Student: The target is the RCK N-terminal domain of TrkA, a Trk system potassium uptake protein from Halomonas elongata, and the binder is an antibody Fv.

Target sequence: FRRVVIVGGGNIGERLAEHLEHSHQVKIVEHNLERCTQLSERLDRTVVLHGSATSKRLLEEENIEDCDIFCALTNDDEVNIMSSMLAKRMGAKKVLTLINNAAYVDLVQGGEIDIAI

Starting design: VH: QVQLVQSGAEVKKPGASVKVSCKASGYTFTDYSINWVRQATGQGLEWMGWMFPNSGYTGYAQKFQGRVTMTRNTSISTAYMELSSLRSEDTAVYYCARIPIFPYPGISDTTFVWGQGTTVTVSS VL: QSVLTQPPSVSAAPGQKVTISCSGSSSNIGSFDVYWYQQLPGTAPKLLIYSNSNRASGIPDRFSGSKSGTSATLGITGLQTGDEADYYCGTLDISEDFTVVFGGGTKLTVL

Structure prediction before any mutation:
């Protein structure tokens, strides 16, 4: 039983959750309340959380240390890197990070953070 | 060339709000965060928060939670910082700045850019 | 108080050397790169050092930066009266939410 946390409820995050929600335990963290409402209406089993992607408190409450895969998929590279670093420090088993600006690629290459472009 | 140009000086009474603008040019506005930093006369630099223009995500220093709002208008490449319930101790110079959050091989001194500062005076 | 600790002031004669310390923790200096600013009276901060030890363009090589463990140091040799300024260290902090943190500043006086 695999646990997946997705940061960012944009198009990529929503499509990933749609693909995984019937075979995995999926949670999405989204900072925009209106978008959270849309996601809750469109997704079946995915838990939609309204909150900050870089909130240590939120990630602790959601037991990120038990997370098998953490996916940072917002449209802001810096938010994605920050939330990924928090998740890694808190014990997430695998961390996937979307990076749109190639200048950030080397920042994450030396860790257990995998890059998705 | 990368520039951050701020709105002009403000004089406010206690209890009012102030909104400072910061217009960016010379780079893709949505690619980098904008930080707001203030400095009272004879005091140090005080980070207020950051705003990420593409998403609109913000992070505020605990001291300013509940009083500060950072926003942007991406169509005119402009960031805003609004501070409400002003007190005399809010008298300061307010800066917007690009402060690289993460080091990476391509980082250089041109990545760091500060606005000219906006003096806000709060007096009764 | 400031998350990063700097001495409030330092002084030395022209031609001498000073160092300015910046002490933090594993959640800031121990994890992230340090930058240094010089602030002359009445002006915005000016970048001196980024990425712990890289001098910004136009900064003479008598300014140097280093980092060890949870502390960073700005070194200034061959002091000149024009070096009288406030100096700030800065970095990221991840002790709670991610934030930017600055030292309290160090006033350099050239006697």

How does this design sit on the target?

Tutor: The structures and binding outcomes here are computational estimates, and none has been measured. Binder residues are marked HC (heavy chain) or LC (light chain), and unmarked residues are the target's. Numbering is sequential along each chain.

HC Trp50, HC Phe52, HC Phe102 and LC Phe98 cover a mostly hydrophobic target helix carrying Glu78, Val79, Ile81, Met82 and Met85. HC Ser33 hydrogen-bonds to Glu78, while HC Asn54, HC Ser55 and HC Tyr57 meet the loops around His31, Ser52, Asn75 and Asp76. LC CDR3 also reaches Lys56, Leu86 and Arg89.

Student: What happens in the first trial, HC Asn54→Tyr?

Tutor: This CDR2 asparagine hydrogen-bonds to the backbone of Asn75. Predicted binding is reduced, so the starting design stays. The tyrosine lies against Asn75 without that bond, and HC Phe102 loses touch with Glu78 and Met82. A bulky ring here may shift the fit.

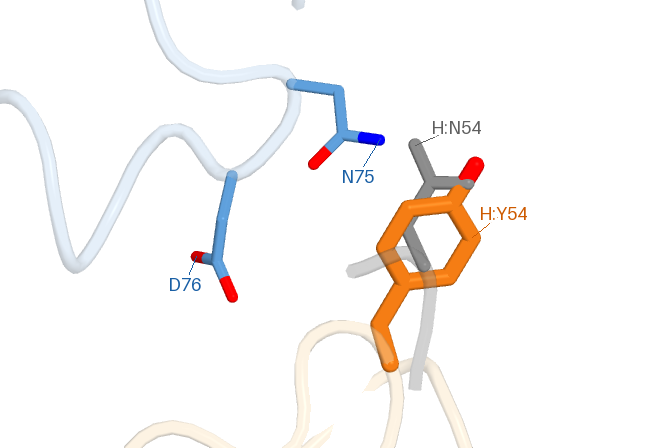
HC Asn54→Tyr beside Asn75 and Asp76, with the old side chain gray, the new one orange and target residues blue. The close-ups each come from a single predicted structure, whose polar contacts are dashed; a bond that most other predictions lack is treated as absent in the text.

Student: And HC Phe102→Met?

Tutor: This CDR3 ring touches Glu78, Ile81, Met82, Met85 and Leu107. The mutant ranks about the same and is not kept. Methionine contacts Glu78, Ile81 and target Tyr104, so a flexible hydrophobic side chain seems an adequate substitute.

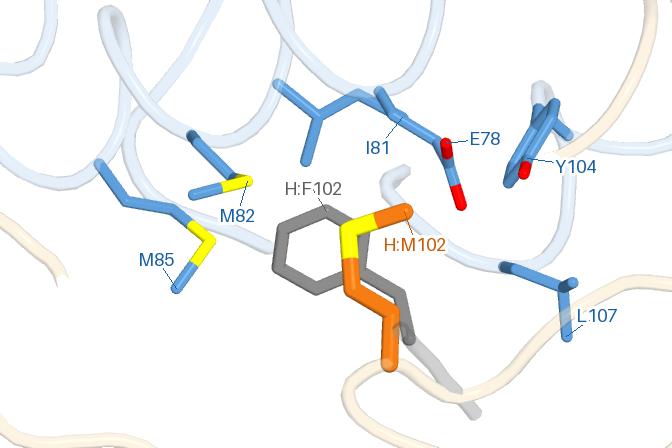
HC Phe102→Met among Glu78, Ile81, Met82, Met85, Tyr104 and Leu107.

Student: What about HC Asn54→Ser with HC Tyr57→Leu?

Tutor: The asparagine bonds to Asn75, and the tyrosine rests on His31, Ser52 and Val79. Predicted binding is essentially unchanged, and neither mutation stays. Serine only grazes Asn75 and Asp76, while leucine retains His31 and Val79. The Asn75 bond looks dispensable, which points to bulk as the earlier problem at HC 54.

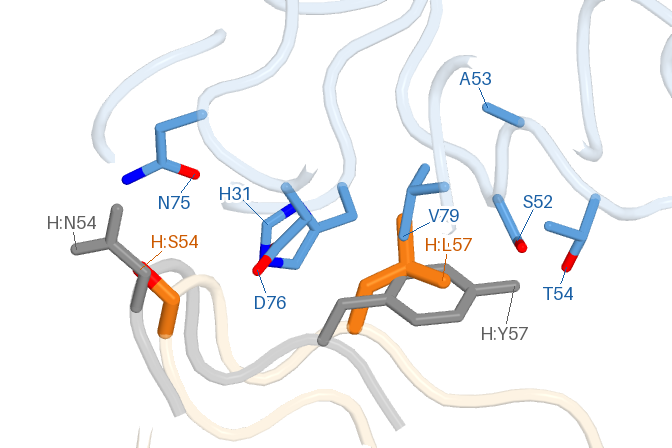
HC Asn54→Ser and HC Tyr57→Leu near His31, Ser52, Asn75, Asp76 and Val79.

Student: How does HC Tyr32→Ser fare with LC Ser95→Glu?

Tutor: The CDR1 tyrosine brushes Glu78, Asn101 and target Tyr104, and LC Ser95 bonds through its backbone to Lys56. The pair ranks level with the start and is dropped. HC Ser32 skims Glu78, and LC Glu95 forms a salt bridge with Arg89, perhaps offset by lost helix contacts at HC Phe52 and HC Phe102.

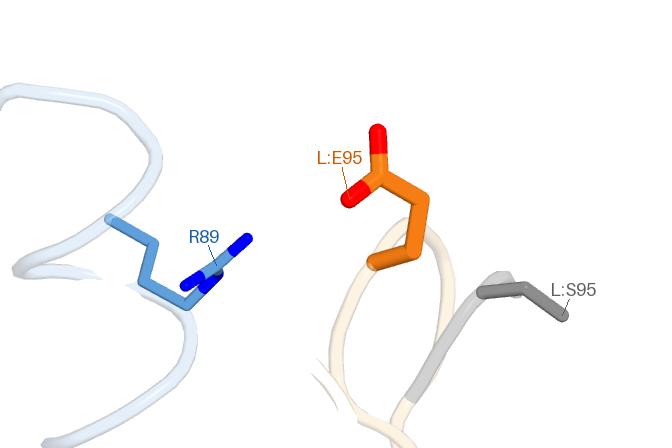
LC Ser95→Glu beside Arg89.

Student: What does HC Pro105→Lys do?

Tutor: This CDR3 proline has no lasting contact with the target. Predicted binding is slightly improved, making this the best design so far. The lysine rests on Ala103, and their backbones form a hydrogen bond. Proline lacks a backbone NH and restricts the loop, so removing it may matter more than adding a charge.

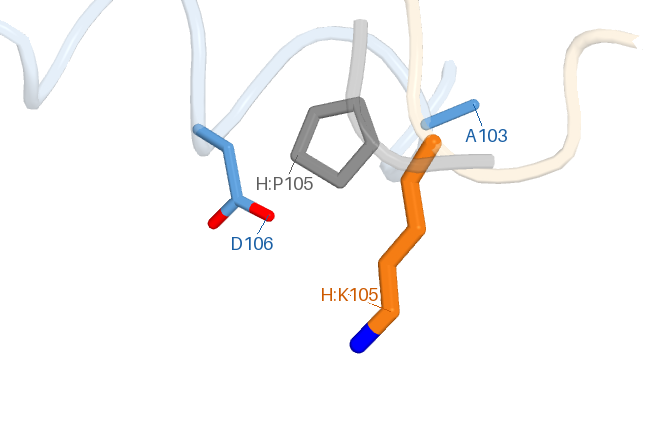
HC Pro105→Lys near Ala103 and Asp106.

Student: With that lysine carried forward, what about HC Tyr57→Asn?

Tutor: The ring lies on His31, Ser52 and Val79. The ranking hardly moves, and tyrosine stays. Asparagine still touches His31 and Val79, as leucine does, suggesting that this site needs no aromatic ring.

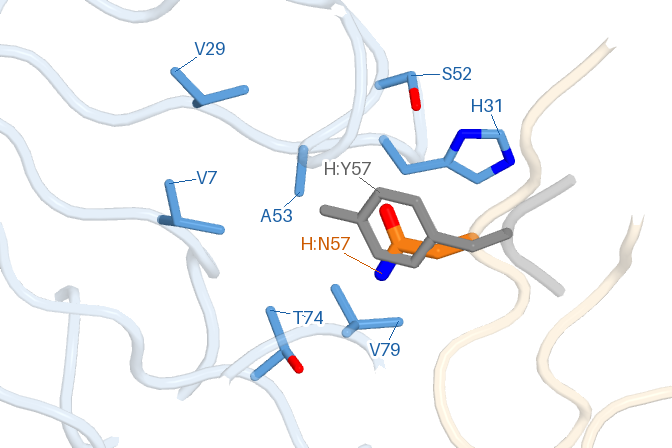
HC Tyr57→Asn near His31, Ser52 and Val79.

Student: And HC Ser33→Arg with LC Phe98→Ser?

Tutor: The serine's backbone bonds to Glu78, and the phenylalanine covers Met82, Met85 and Leu86. This design ranks far worse and is discarded. Arginine makes salt bridges with Asp76 and Glu78, but LC Ser98 reaches only Met82, and HC Phe52 loses its helix contacts. Lost hydrophobic cover, crowding by arginine, or both could be responsible.

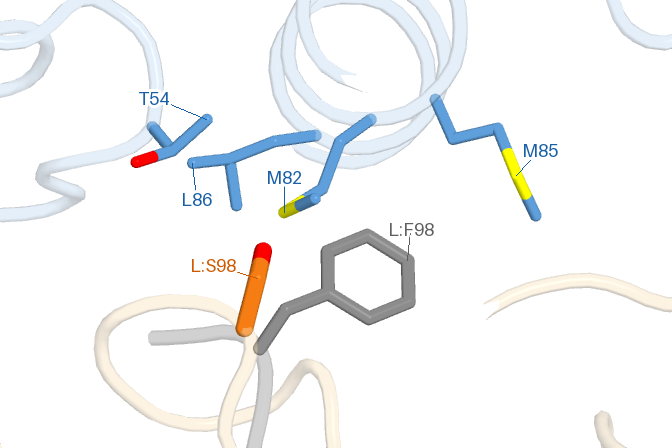
LC Phe98→Ser near Thr54, Met82, Met85 and Leu86.

Student: What comes of HC Tyr32→Lys with HC Lys105→Met?

Tutor: The tyrosine grazes Glu78, and the lysine has its backbone bond to Ala103. Predicted binding is about the same, so neither is adopted. HC Lys32 hydrogen-bonds to target Tyr104, while HC Met105 touches Asp106 and bonds to it through its own backbone. That fits a backbone role for HC 105.

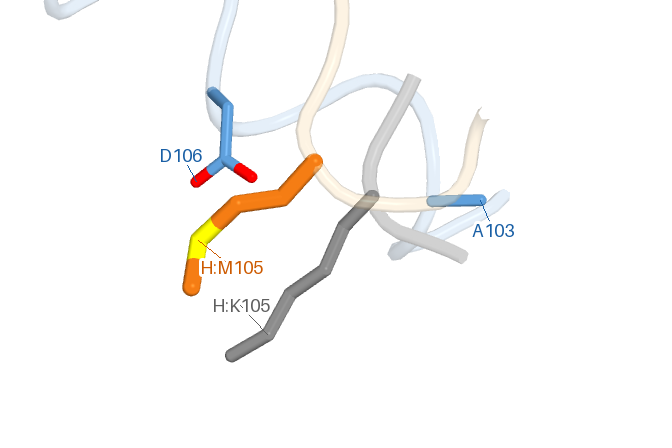
HC Lys105→Met near Ala103 and Asp106.

Student: How about HC Phe52→Leu with HC Ile101→Pro?

Tutor: Both original residues contact Glu78 and Met82, and the phenylalanine also meets Val79. The pair leaves the ranking much as it is and is set aside. Both replacements still reach Glu78 and Met82, which may explain the tolerance, although HC CDR2 loses hydrogen bonds to Asn75 and Asp76.

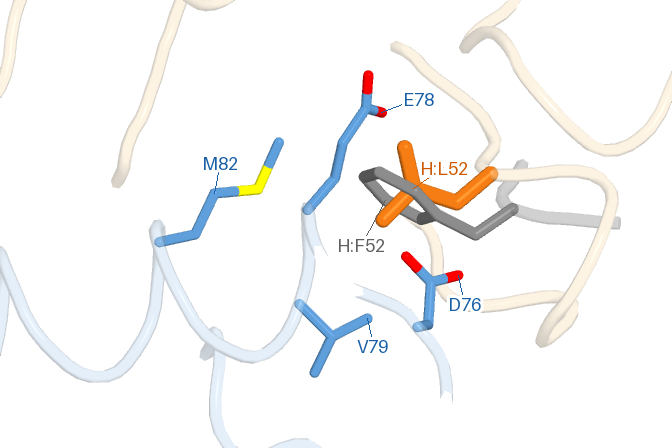
HC Phe52→Leu near Asp76, Glu78, Val79 and Met82.

Student: And HC Phe102→Tyr with HC Pro103→Val?

Tutor: The phenylalanine spans the helix and Leu107, which the proline only brushes. Predicted binding is effectively unchanged, and the pair is not kept. Tyrosine lies against Met85, Leu107 and Glu112, while valine makes no stable contact. HC 102 apparently has more than one workable placement.

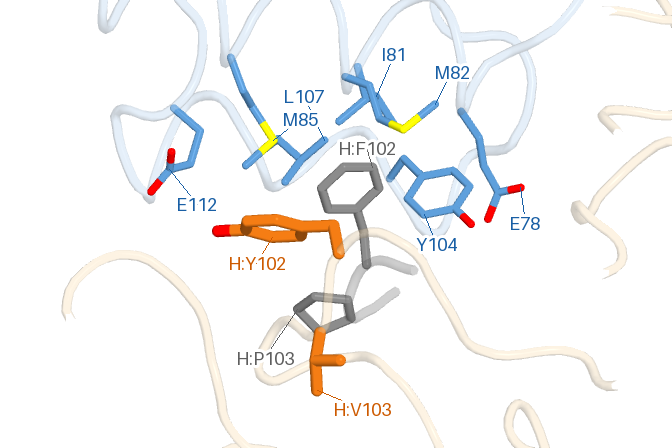
HC Phe102→Tyr and HC Pro103→Val near Ile81, Met82, Met85, Leu107 and Glu112.

Student: What does HC Phe52→Leu do alone?

Tutor: The ring touches Glu78, Val79 and Met82. The mutant ranks alongside the best design so far without replacing it. Leucine keeps only Glu78, but HC Trp50 gains Thr54, so neighbors may compensate for the smaller side chain.

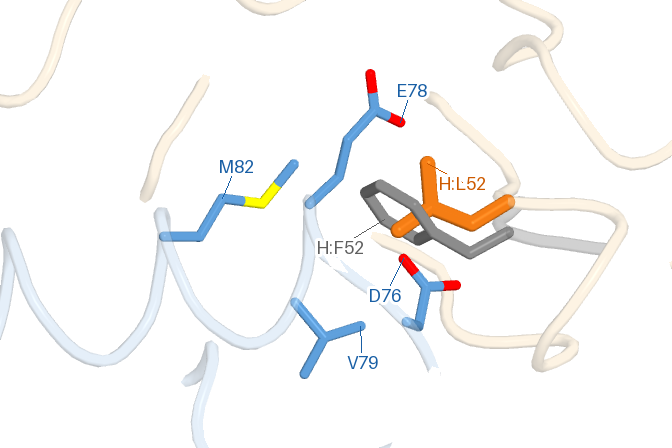
HC Phe52→Leu beside Asp76, Glu78, Val79 and Met82.

Student: What about HC Pro103→Asn with HC Lys105→Arg?

Tutor: The proline skims Leu107, and the lysine sits on Ala103. There is no clear change in predicted binding, so both remain. Asparagine also skims Leu107. Arginine preserves the Ala103 backbone bond, adding a hydrogen bond to the Ala102 backbone and a salt bridge with Asp106. Losses elsewhere, including the helix contacts of HC Ile101, may cancel any benefit.

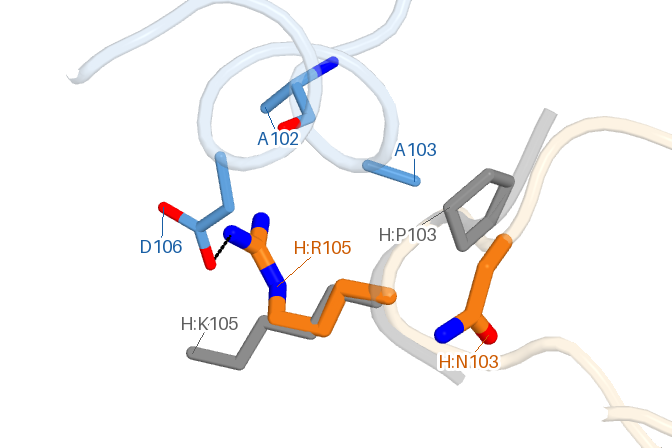
HC Pro103→Asn and HC Lys105→Arg near Ala102, Ala103 and Asp106.

Student: How does HC Tyr104→Arg fare?

Tutor: This CDR3 tyrosine lies against the target's Ala103 and Tyr104. The mutant ranks better and becomes the best design so far. Arginine touches the same residues, so the contacts do not readily explain the gain.

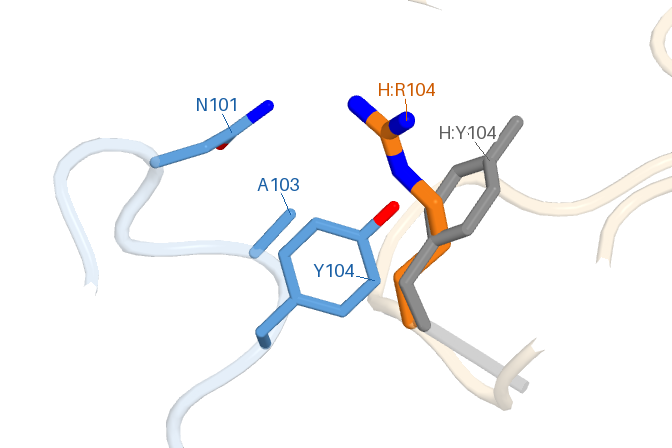
HC Tyr104→Arg near the target's Asn101, Ala103 and Tyr104.

Student: On that background, what about HC Phe52→Leu with HC Ile101→Leu?

Tutor: The phenylalanine now contacts Asp76, Glu78, Val79 and Met82, and the isoleucine touches Glu78. Predicted binding is improved, and both mutations are carried forward. HC Leu52 touches just Glu78, and HC Leu101 has no persistent contact, but HC Trp50 gains Thr54 and HC Ser55 regains its backbone bond to Asp76. The loops may settle more comfortably. HC Leu52 alone is neutral on the earlier background and HC Leu101 is never tried alone, so neither can take sole credit.

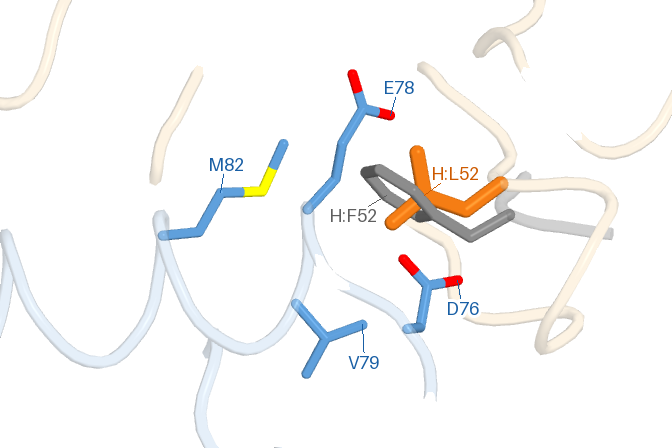
HC Phe52→Leu with Asp76, Glu78, Val79 and Met82.

Student: And HC Trp50→Asn?

Tutor: This CDR2 tryptophan rests on Thr54 and Met82. Predicted binding is sharply reduced, so tryptophan stays. Asparagine scarcely reaches Met82, and a small polar group probably cannot replace the broad ring covering that methionine.

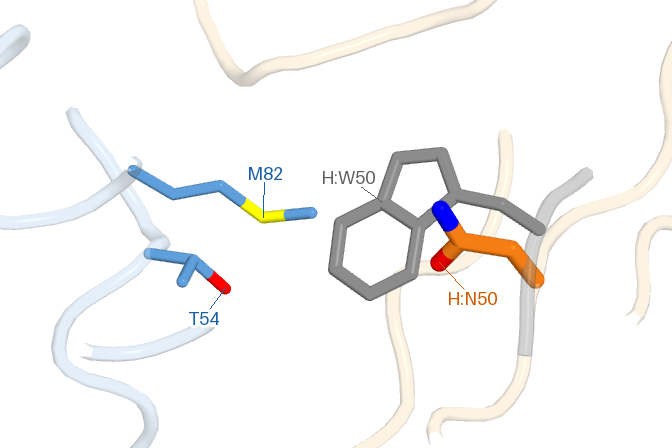
HC Trp50→Asn beside Thr54 and Met82.

Student: What happens with HC Pro103→Trp?

Tutor: The proline now sits against Leu107. The mutant ranks about the same and is not retained. Tryptophan lies on Asp106 instead, apparently an even trade.

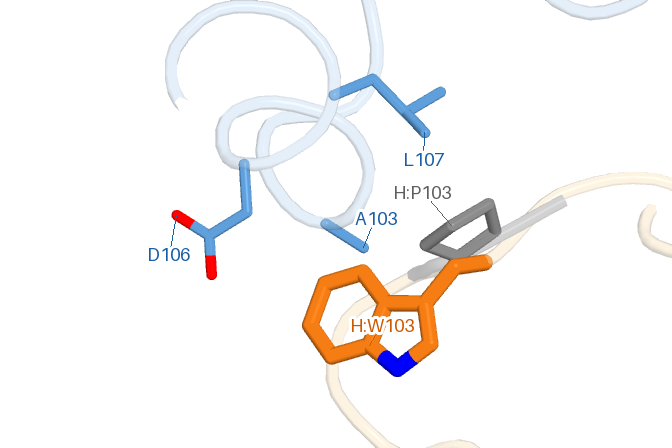
HC Pro103→Trp near Ala103, Asp106 and Leu107.

Student: And HC Pro103→Phe?

Tutor: Starting again from proline on Leu107, predicted binding is much the same, and proline stays. Phenylalanine also moves to Asp106, suggesting that a ring gains little beside this charged residue.

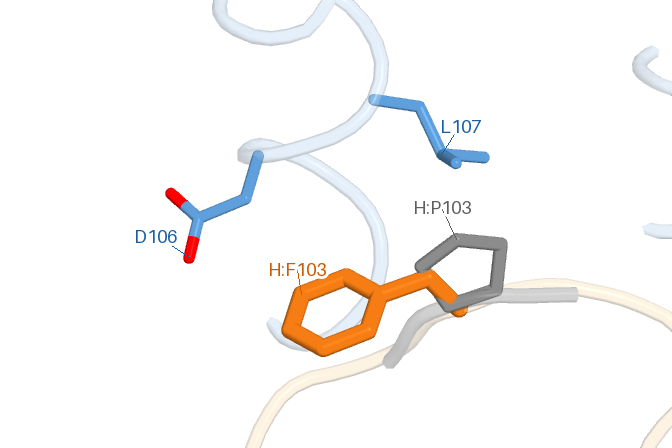
HC Pro103→Phe near Asp106 and Leu107.

Student: Which design is best overall?

Tutor: It combines HC Phe52→Leu, HC Ile101→Leu, HC Tyr104→Arg and HC Pro105→Lys. It ranks far better than the start, and its interface is predicted with confidence.

Final design: VH: QVQLVQSGAEVKKPGASVKVSCKASGYTFTDYSINWVRQATGQGLEWMGWMLPNSGYTGYAQKFQGRVTMTRNTSISTAYMELSSLRSEDTAVYYCARIPLFPRKGISDTTFVWGQGTTVTVSS VL: QSVLTQPPSVSAAPGQKVTISCSGSSSNIGSFDVYWYQQLPGTAPKLLIYSNSNRASGIPDRFSGSKSGTSATLGITGLQTGDEADYYCGTLDISEDFTVVFGGGTKLTVL

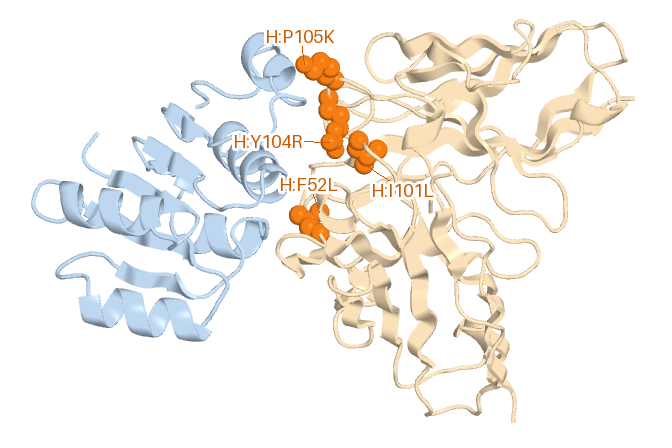
The whole final complex, with the target pale blue, the binder pale orange and side chains that differ from the start as orange spheres.

Student: So what does this target want from a binder?

Tutor: The predictions favor hydrophobic cover over the helix around Met82, Met85 and Leu86, supplied by HC Trp50, HC Phe102, LC Phe32, LC Ile94 and LC Phe98. Methionine also serves at HC 102. Beside that patch, they favor small polar residues at HC 54 and HC 55, facing Asn75 and Asp76. Near Ala103, they favor arginine at HC 104 and, slightly, a residue such as lysine at HC 105 whose backbone can hydrogen-bond. Leucines at HC 52 and HC 101 are favored as a pair, while HC 57 and HC 103 tolerate varied side chains.

The predictions argue against a small polar residue at HC 50, a bulky ring at HC 54, and arginine at HC 33 combined with serine at LC 98. Extra salt bridges bring no dependable predicted gain, so preserving the hydrophobic cover comes first.